User: Which sequences are we working with?

Advisor: The target is a WD40 repeat domain-containing protein from Pseudomonadota, and the binder is an antibody Fv. Residues are numbered sequentially along each chain; H: and L: mark the binder's heavy and light chains.

Target sequence: AQPTAALFDRTSAVFTLGDGSIRFEGGERTDAHDGAILCAAVHPSGDGVVTGGDDGRLVWSRRGAEPAVLAEAKAQWIDAVDAAPASGLIAFSWGRTLSVIDTADTG
Starting Fv: VH: QVQLVQSGAEVKKPGASVKVSCKASGYNLLYYAMNWVRQAPGQGLEWIGVILPLSGFTWLDQKFKDRVTITVDKSTSTAYMELSSLRSEDTAVYYCARRDLKKHTLDYWGQGTLVTVSS VL: EIVLTQSPATLSLSPGERATLSCRASESLIFRGKNLLNWFQQKPGQPPKLLIHAASTLQSGVPSRFSGSGSGTDFTLTISSLEPEDFAVYFCQQSVDTSLTFGGGTKVEIK

Computed backbone of the complex, before any changes:
């Protein structure tokens, strides 16, 4: 699949692919979404990336870990995400709704 | 060995609240969603809501939105569902059920907790 | 809300007979090329037990006499030859939406 975006997390480059997967520098690939990735940001911890998809999911992907679903509303696309490392917050949009996750509560 | 063990049966009066627990073991709680479903006597299954334990994200059926709180204690791997302002029609068996997010299934269920609301 | 309508409400049959249970959805249950329709069995005093997911995929440990078919809005659970333990209530359930819904159930009872 073709790369659609590239990001640098704390350790290296991370690429989003057109098929909804994420490739980490060094070749590891993970299937983060059942659909297209529409947006991406580096997780507030600096460890991996948070992506939003047209599968209605917000997903946290890290090297060597299973993708973790942070939010889901399957009738809606998650089409914008941003992160605030200083506060540990992830803001994202779905449909006409704006939401915030406090990563201090995720551990 | 995946196991979901729920708290015991409860008898409540109208207007009270009930908090049902569901202790999960045998899997990594943070990678699966926890659902709550109820079944009134002789009736079908009614979905109440879901929590994603990692983020605390919840999604509730509109019918229950104002009366239900779903939480998780990650340190004890225990999910909770609290239903307030109880009515006689809330008499039901309440189940927790694990959702496999990749397969889109409710693959493991707790044994059920009977909540009886009587005047 | 996605409504699931099951028919018949009751199916009275003898052991060894074939059971055919219908589930119809108010809208398509196809999500990214998969039919997100599950089938459950429930016996009195027990939680539901998952039999089939993705319309046709049999859960591990479920006997091969159970099968699922259908696509889009019309789905069928078939029990090829009823065993005594198969007399129970069967529910379909959709996972297309985050808000899950269940069908009203079909009771398979001994004739």

All structures and binding effects here are computed estimates, which only experiments could confirm.

User: What does the modelled site look like?

Advisor: Its centre is a mostly nonpolar strand, target Ala68 to Ala71, with Trp94 nearby. Charged residues surround it: target Glu66, Glu72, Arg57 and Lys74, plus an acidic patch at Asp34, Asp54 and Asp55. The heavy chain covers the strand, with H:Leu52, H:Ser55 and H:Phe57 from CDR-H2 and H:Leu101 from CDR-H3. H:Arg99 and H:Lys102 form salt bridges with target Glu72 and Glu66. The light chain reaches the acidic patch and Lys74.

User: Take H:S55Q first. What does the serine do, and what does the mutation change?

Advisor: H:Ser55, in CDR-H2, uses its side chain to hydrogen-bond the backbone of target Leu70, and it lies against target Leu70 and Ile101. The mutant is far inferior by the score, so serine stays. The model no longer settles on a reliable pose, so no new contacts can be read. Glutamine is also polar but much longer, so lack of room is a likely reason.

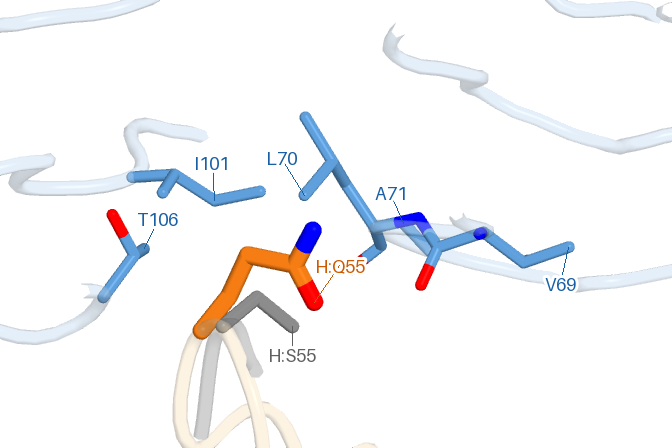
H:S55Q laid onto the earlier design's pose, with the old side chain in gray, the new one in orange and target residues Val69, Leu70, Ala71, Ile101 and Thr106 in blue. Dashes in these pictures mark polar contacts in a single prediction; a bond that most other predictions lack is treated as absent in the text.

User: What about H:L52R, in the same loop?

Advisor: H:Leu52 rests against target Val69 and Ala71, a purely nonpolar contact. Predicted affinity is much lower for the arginine mutant, and leucine is kept. Again the model gives no dependable pose. The probable problem is a positive charge placed where the target offers greasy side chains.

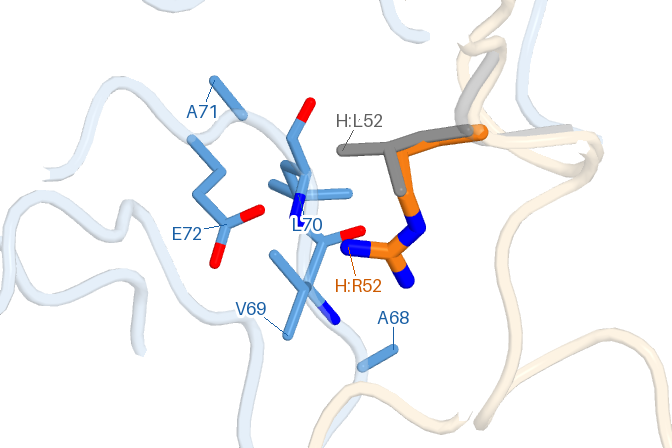
H:L52R laid onto the earlier design's pose, near target Ala68, Val69, Leu70, Ala71 and Glu72.

User: Now the light chain: L:R32A. What is that arginine's job?

Advisor: L:Arg32, in CDR-L1, forms a salt bridge with target Asp54. Its side chain also hydrogen-bonds the backbone of target Asp34 and lies along that residue. With alanine, the modelled interface deteriorates severely, and the mutation is dropped. The pose becomes unreliable. Alanine has neither the charge nor the length to replace those contacts, which plausibly explains the result.

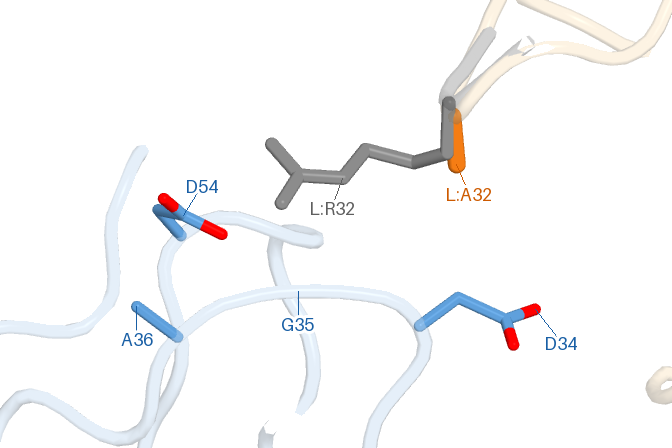
L:R32A laid onto the earlier design's pose, near target Asp34, Gly35, Ala36 and Asp54.

User: Consider a double mutant, H:L101F/L:G33R. What do the original residues touch?

Advisor: H:Leu101, in CDR-H3, sits against target Val69, and its backbone hydrogen-bonds target Arg57. L:Gly33, in CDR-L1, has no steady contact with the target.

The double mutant ranks higher and becomes the best design so far, carrying both mutations. H:Phe101 keeps the backbone bond and now covers target Arg57, Val69 and Glu72. L:Arg33 still has no steady contact. The broader aromatic surface may well help, but the mutations come together, so the contribution of each is unproven. There are small costs: H:Trp59 loses its contact with target Ala73, and H:Arg99 now lies near target Arg57, a like charge.

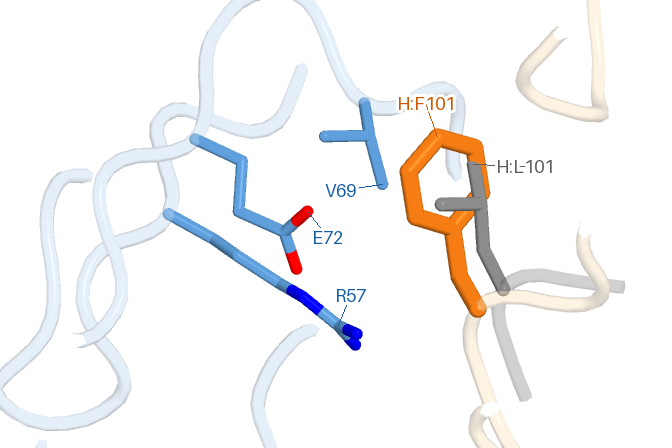
H:L101F beside target Arg57, Val69 and Glu72.

User: From there, H:F101I/L:T98G. What is at stake?

Advisor: H:Phe101 has the contacts just described. L:Thr98, in CDR-L3, uses its side chain to hydrogen-bond the backbone of target Lys74.

This mutant is expected to reduce affinity strongly, so both original residues stay. H:Ile101 touches only target Val69 and loses the backbone bond to Arg57, while L:Gly98 makes no steady contact. H:Phe57 also loses target Trp94. Isoleucine lacks the aromatic ring and glycine has no side chain to bond with, so either change could contribute; the pair doesn't separate them.

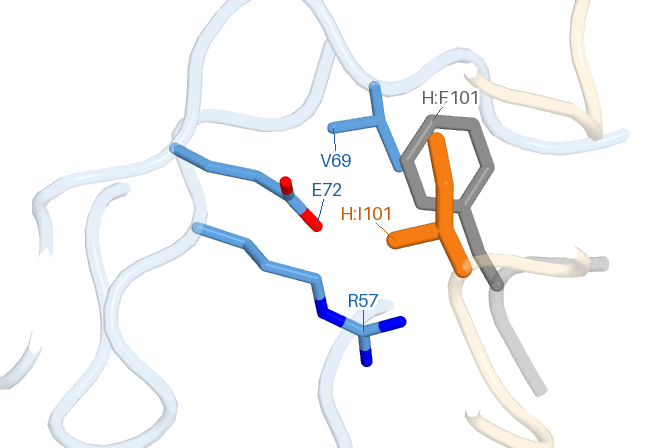
H:F101I beside target Arg57, Val69 and Glu72.

User: H:F57Y adds just one hydroxyl. What surrounds the phenylalanine?

Advisor: In the best design so far, H:Phe57 of CDR-H2 lies against target Ala71 and Trp94. Small as the change is, the mutant ranks far lower, and phenylalanine remains. H:Tyr57 still touches Ala71 but loses Trp94. The added polar group probably suits this nonpolar pocket poorly.

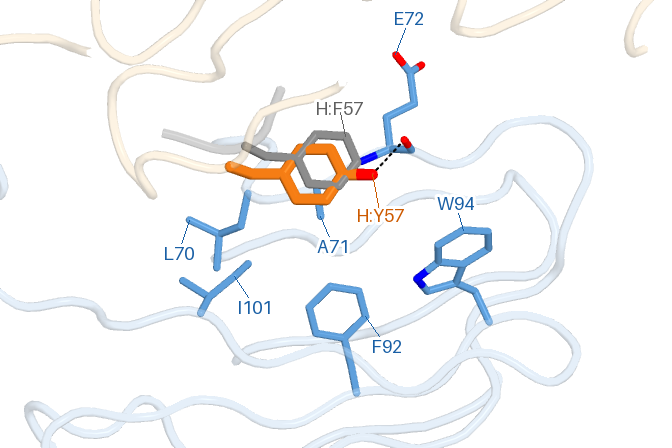
H:F57Y beside target Leu70, Ala71, Glu72, Phe92, Trp94 and Ile101.

User: And H:Y31W/L:S95E?

Advisor: H:Tyr31, in CDR-H1, touches target Glu66, Pro67 and Ala68. L:Ser95, in CDR-L3, hydrogen-bonds target Lys74 through its backbone.

The double mutant is inferior by the score, though not drastically, and isn't adopted. H:Trp31 reaches the same three residues. L:Glu95 swaps the backbone bond for a salt bridge with Lys74, and the backbone of L:Asp97 now bonds that lysine too. Meanwhile, H:His104 loses its own hydrogen bond to it. A new salt bridge evidently doesn't guarantee a better prediction, and the contacts don't show which mutation does the harm.

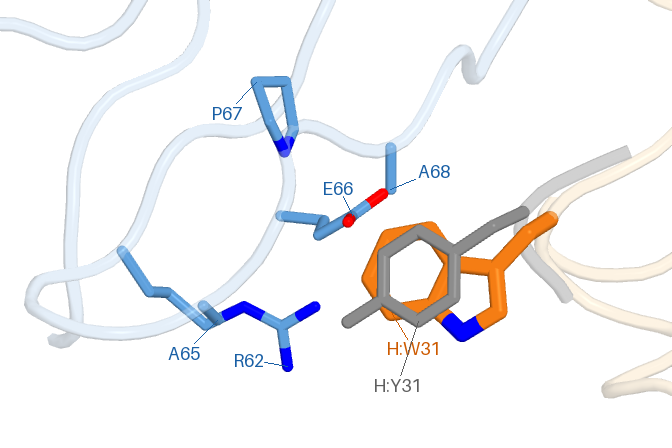
H:Y31W beside target Arg62, Ala65, Glu66, Pro67 and Ala68.

User: How about H:S55T/H:F101T?

Advisor: H:Ser55 still bonds the backbone of target Leu70 and touches Leu70 and Ile101; H:Phe101 covers target Arg57, Val69 and Glu72.

Predicted affinity is far lower, and neither mutation is carried forward. No trustworthy pose emerges. Threonine at 101 gives up the large aromatic surface, a likely part of the loss, but threonine at 55 is slightly bulkier than serine and could matter as well.

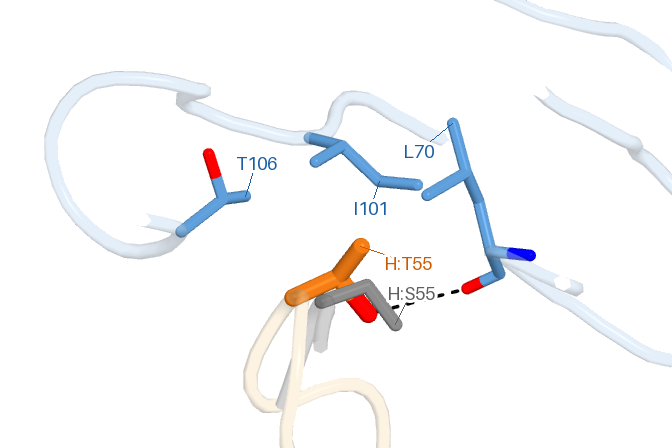
H:S55T beside target Leu70, Ile101 and Thr106.

User: Then H:S55L/L:F31Y?

Advisor: The serine's contacts are unchanged. L:Phe31, in CDR-L1, lies against target Asp55 and Lys74.

The modelled interface deteriorates sharply, so the best design so far stands. The pose is again too uncertain to read. Leucine cannot make the serine's side-chain hydrogen bond and is larger, which may explain much of this. The effect of L:F31Y can't be judged separately.

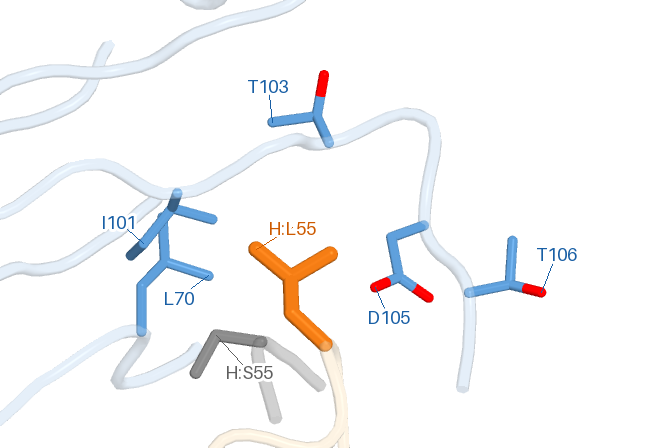
H:S55L beside target Leu70, Ile101, Thr103, Asp105 and Thr106.

User: L:L36G looks more peripheral. Does that leucine touch anything?

Advisor: Only slightly: L:Leu36, in CDR-L1, grazes target Lys74. Even so, the mutant ranks lower, and leucine is retained. L:Gly36 has no steady contact. Losses also appear elsewhere: H:Phe57 from target Trp94, and both H:His104 and L:Phe31 from Lys74. Since so little direct contact is at stake, the missing side chain probably acts mainly through its neighbours.

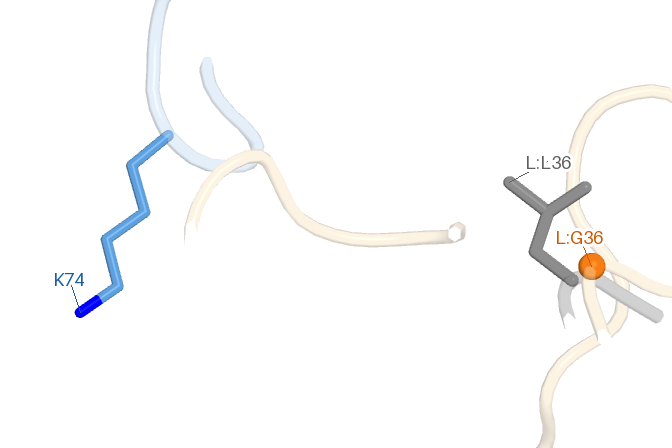
L:L36G beside target Lys74.

User: What if position 101 gets a larger aromatic, H:F101W?

Advisor: H:Phe101 covers target Arg57, Val69 and Glu72, with its backbone bonded to Arg57. The tryptophan mutant is far inferior by the score and is set aside. The model finds no reliable pose. Tryptophan is aromatic too, so its extra size is the likelier difficulty.

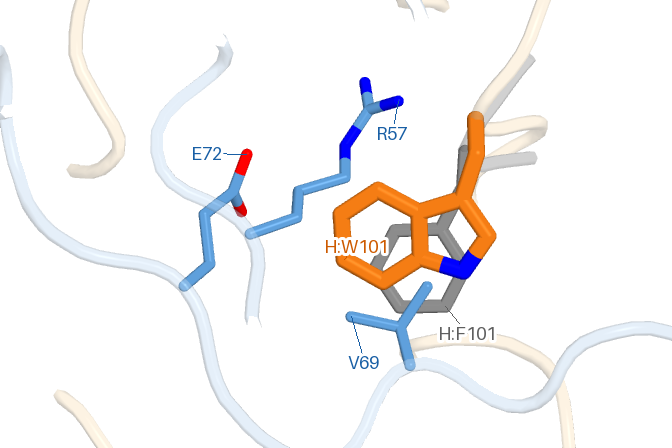
H:F101W beside target Arg57, Val69 and Glu72.

User: H:Y31F removes only a hydroxyl. What happens?

Advisor: H:Tyr31 touches target Glu66, Pro67 and Ala68, with no hydrogen bond seen from its hydroxyl. Yet the mutant is expected to reduce affinity greatly, and tyrosine stays. H:Phe31 keeps all three contacts. The visible losses lie elsewhere: H:Lys74, a framework residue, no longer contacts target Thr106, and L:Arg32 loses its bond to the backbone of target Asp34. The contacts at position 31 don't explain so large a drop.

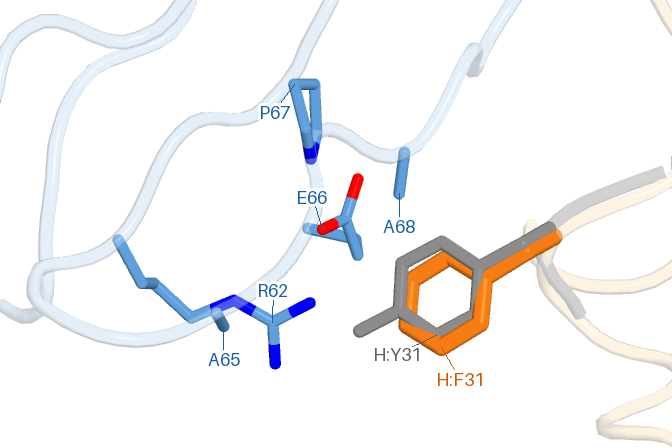
H:Y31F beside target Arg62, Ala65, Glu66, Pro67 and Ala68.

User: And the same mutation with a light-chain partner, H:Y31F/L:D97S?

Advisor: H:Tyr31 is as before, and L:Asp97 in CDR-L3 makes only marginal contact with target Lys74.

The pair ranks below the best design so far, so it is rejected, though its drop is smaller than that of H:Y31F alone. H:Phe31 again keeps its contacts, L:Ser97 remains marginal, and H:Phe57 loses target Trp94. Nothing in these contacts explains why the pair fares less badly.

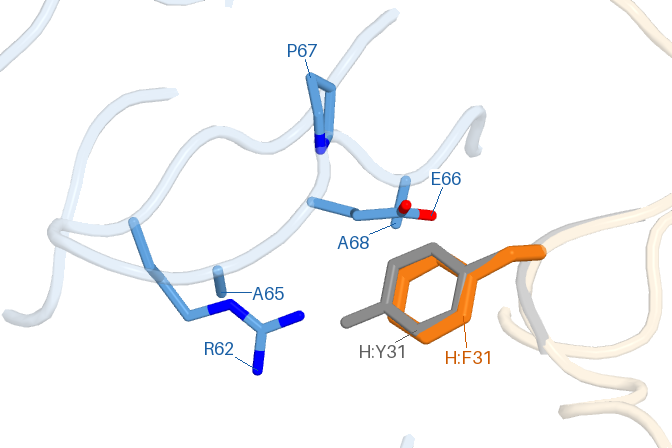
H:Y31F, from the mutant that also carries L:D97S, beside target Arg62, Ala65, Glu66, Pro67 and Ala68.

User: What about H:L52F/H:R99L?

Advisor: H:Leu52 touches target Val69 and Ala71. H:Arg99, in CDR-H3, forms a salt bridge with target Glu72 but also sits near the like-charged Arg57 and Lys74.

Predicted affinity is lower, and both original residues are kept. H:Phe52 actually spreads over more of the target: Val69, Leu70, Ala71 and Glu72. H:Leu99 has only a faint contact with Glu72. An uncharged leucine can't form the salt bridge, a plausible reason for the decline, though the phenylalanine may share the blame.

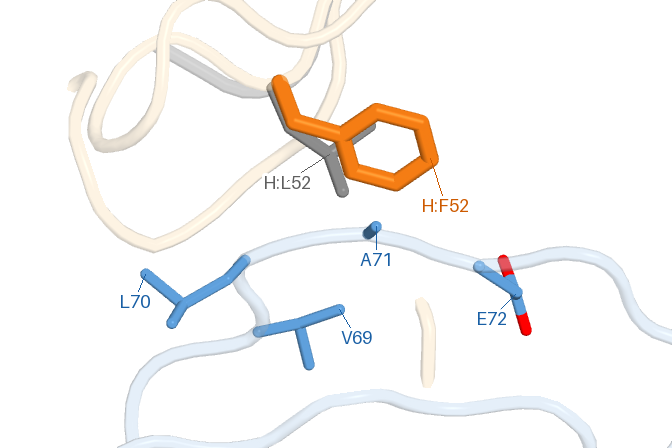
H:L52F beside target Val69, Leu70, Ala71 and Glu72.

User: Now L:T98N. What does the threonine contribute?

Advisor: The side chain of L:Thr98 hydrogen-bonds the backbone of target Lys74. The asparagine mutant is superior by the score and becomes the best design so far. L:Asn98 keeps that bond and also lies against target Ala73 and Lys74. H:Trp59 regains Ala73, while H:Phe57 loses Trp94. A somewhat larger side chain that is still polar probably suits this edge better.

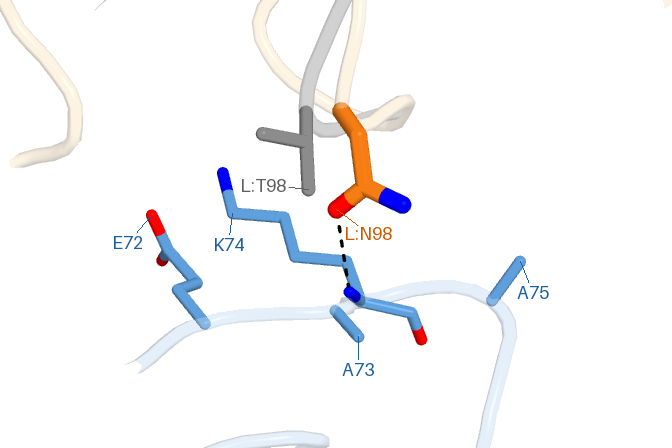
L:T98N beside target Glu72, Ala73, Lys74 and Ala75.

User: Which design is best overall?

Advisor: The one with L:T98N added to H:L101F/L:G33R. It ranks far above the starting Fv, and its interface is modelled with confidence.

Best design: VH: QVQLVQSGAEVKKPGASVKVSCKASGYNLLYYAMNWVRQAPGQGLEWIGVILPLSGFTWLDQKFKDRVTITVDKSTSTAYMELSSLRSEDTAVYYCARRDFKKHTLDYWGQGTLVTVSS VL: EIVLTQSPATLSLSPGERATLSCRASESLIFRRKNLLNWFQQKPGQPPKLLIHAASTLQSGVPSRFSGSGSGTDFTLTISSLEPEDFAVYFCQQSVDNSLTFGGGTKVEIK

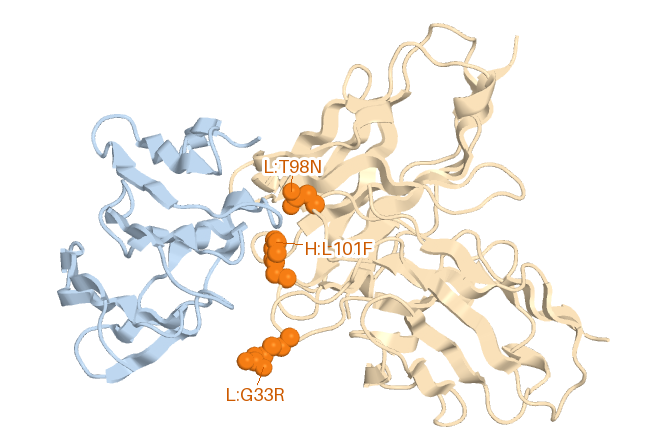
The whole complex, with the target in pale blue, the binder in pale orange and the side chains that differ from the start as orange spheres.

User: So what does this target want from a binder?

Advisor: The predictions favor a close-fitting, nonpolar heavy-chain centre with polar and charged contacts around it.

At H:55, keep a small serine that bonds the backbone of target Leu70. Glutamine alone fails badly; threonine and leucine also fail, but each alongside another mutation. At H:52, choose a nonpolar side chain and avoid positive charge. Leucine is the safest choice, since phenylalanine is tested only together with the loss of H:Arg99. At H:57, phenylalanine is favored over tyrosine.

H:101 favors phenylalanine. Tryptophan alone does far worse, as do isoleucine and threonine in double mutants; the gain over leucine arrives together with L:G33R, whose own value is unknown. Keep H:Tyr31 too, even though its contacts don't reveal why.

Around the rim, match charges: L:Arg32 with target Asp54 and, more tentatively, H:Arg99 with target Glu72. H:Lys102 pairs with target Glu66 but is never varied. At L:98, asparagine is preferred for bonding the backbone of target Lys74 while covering its surroundings. Finally, don't strip out L:Leu36 just because it contacts little: residues at the edge can still matter to the predicted interface.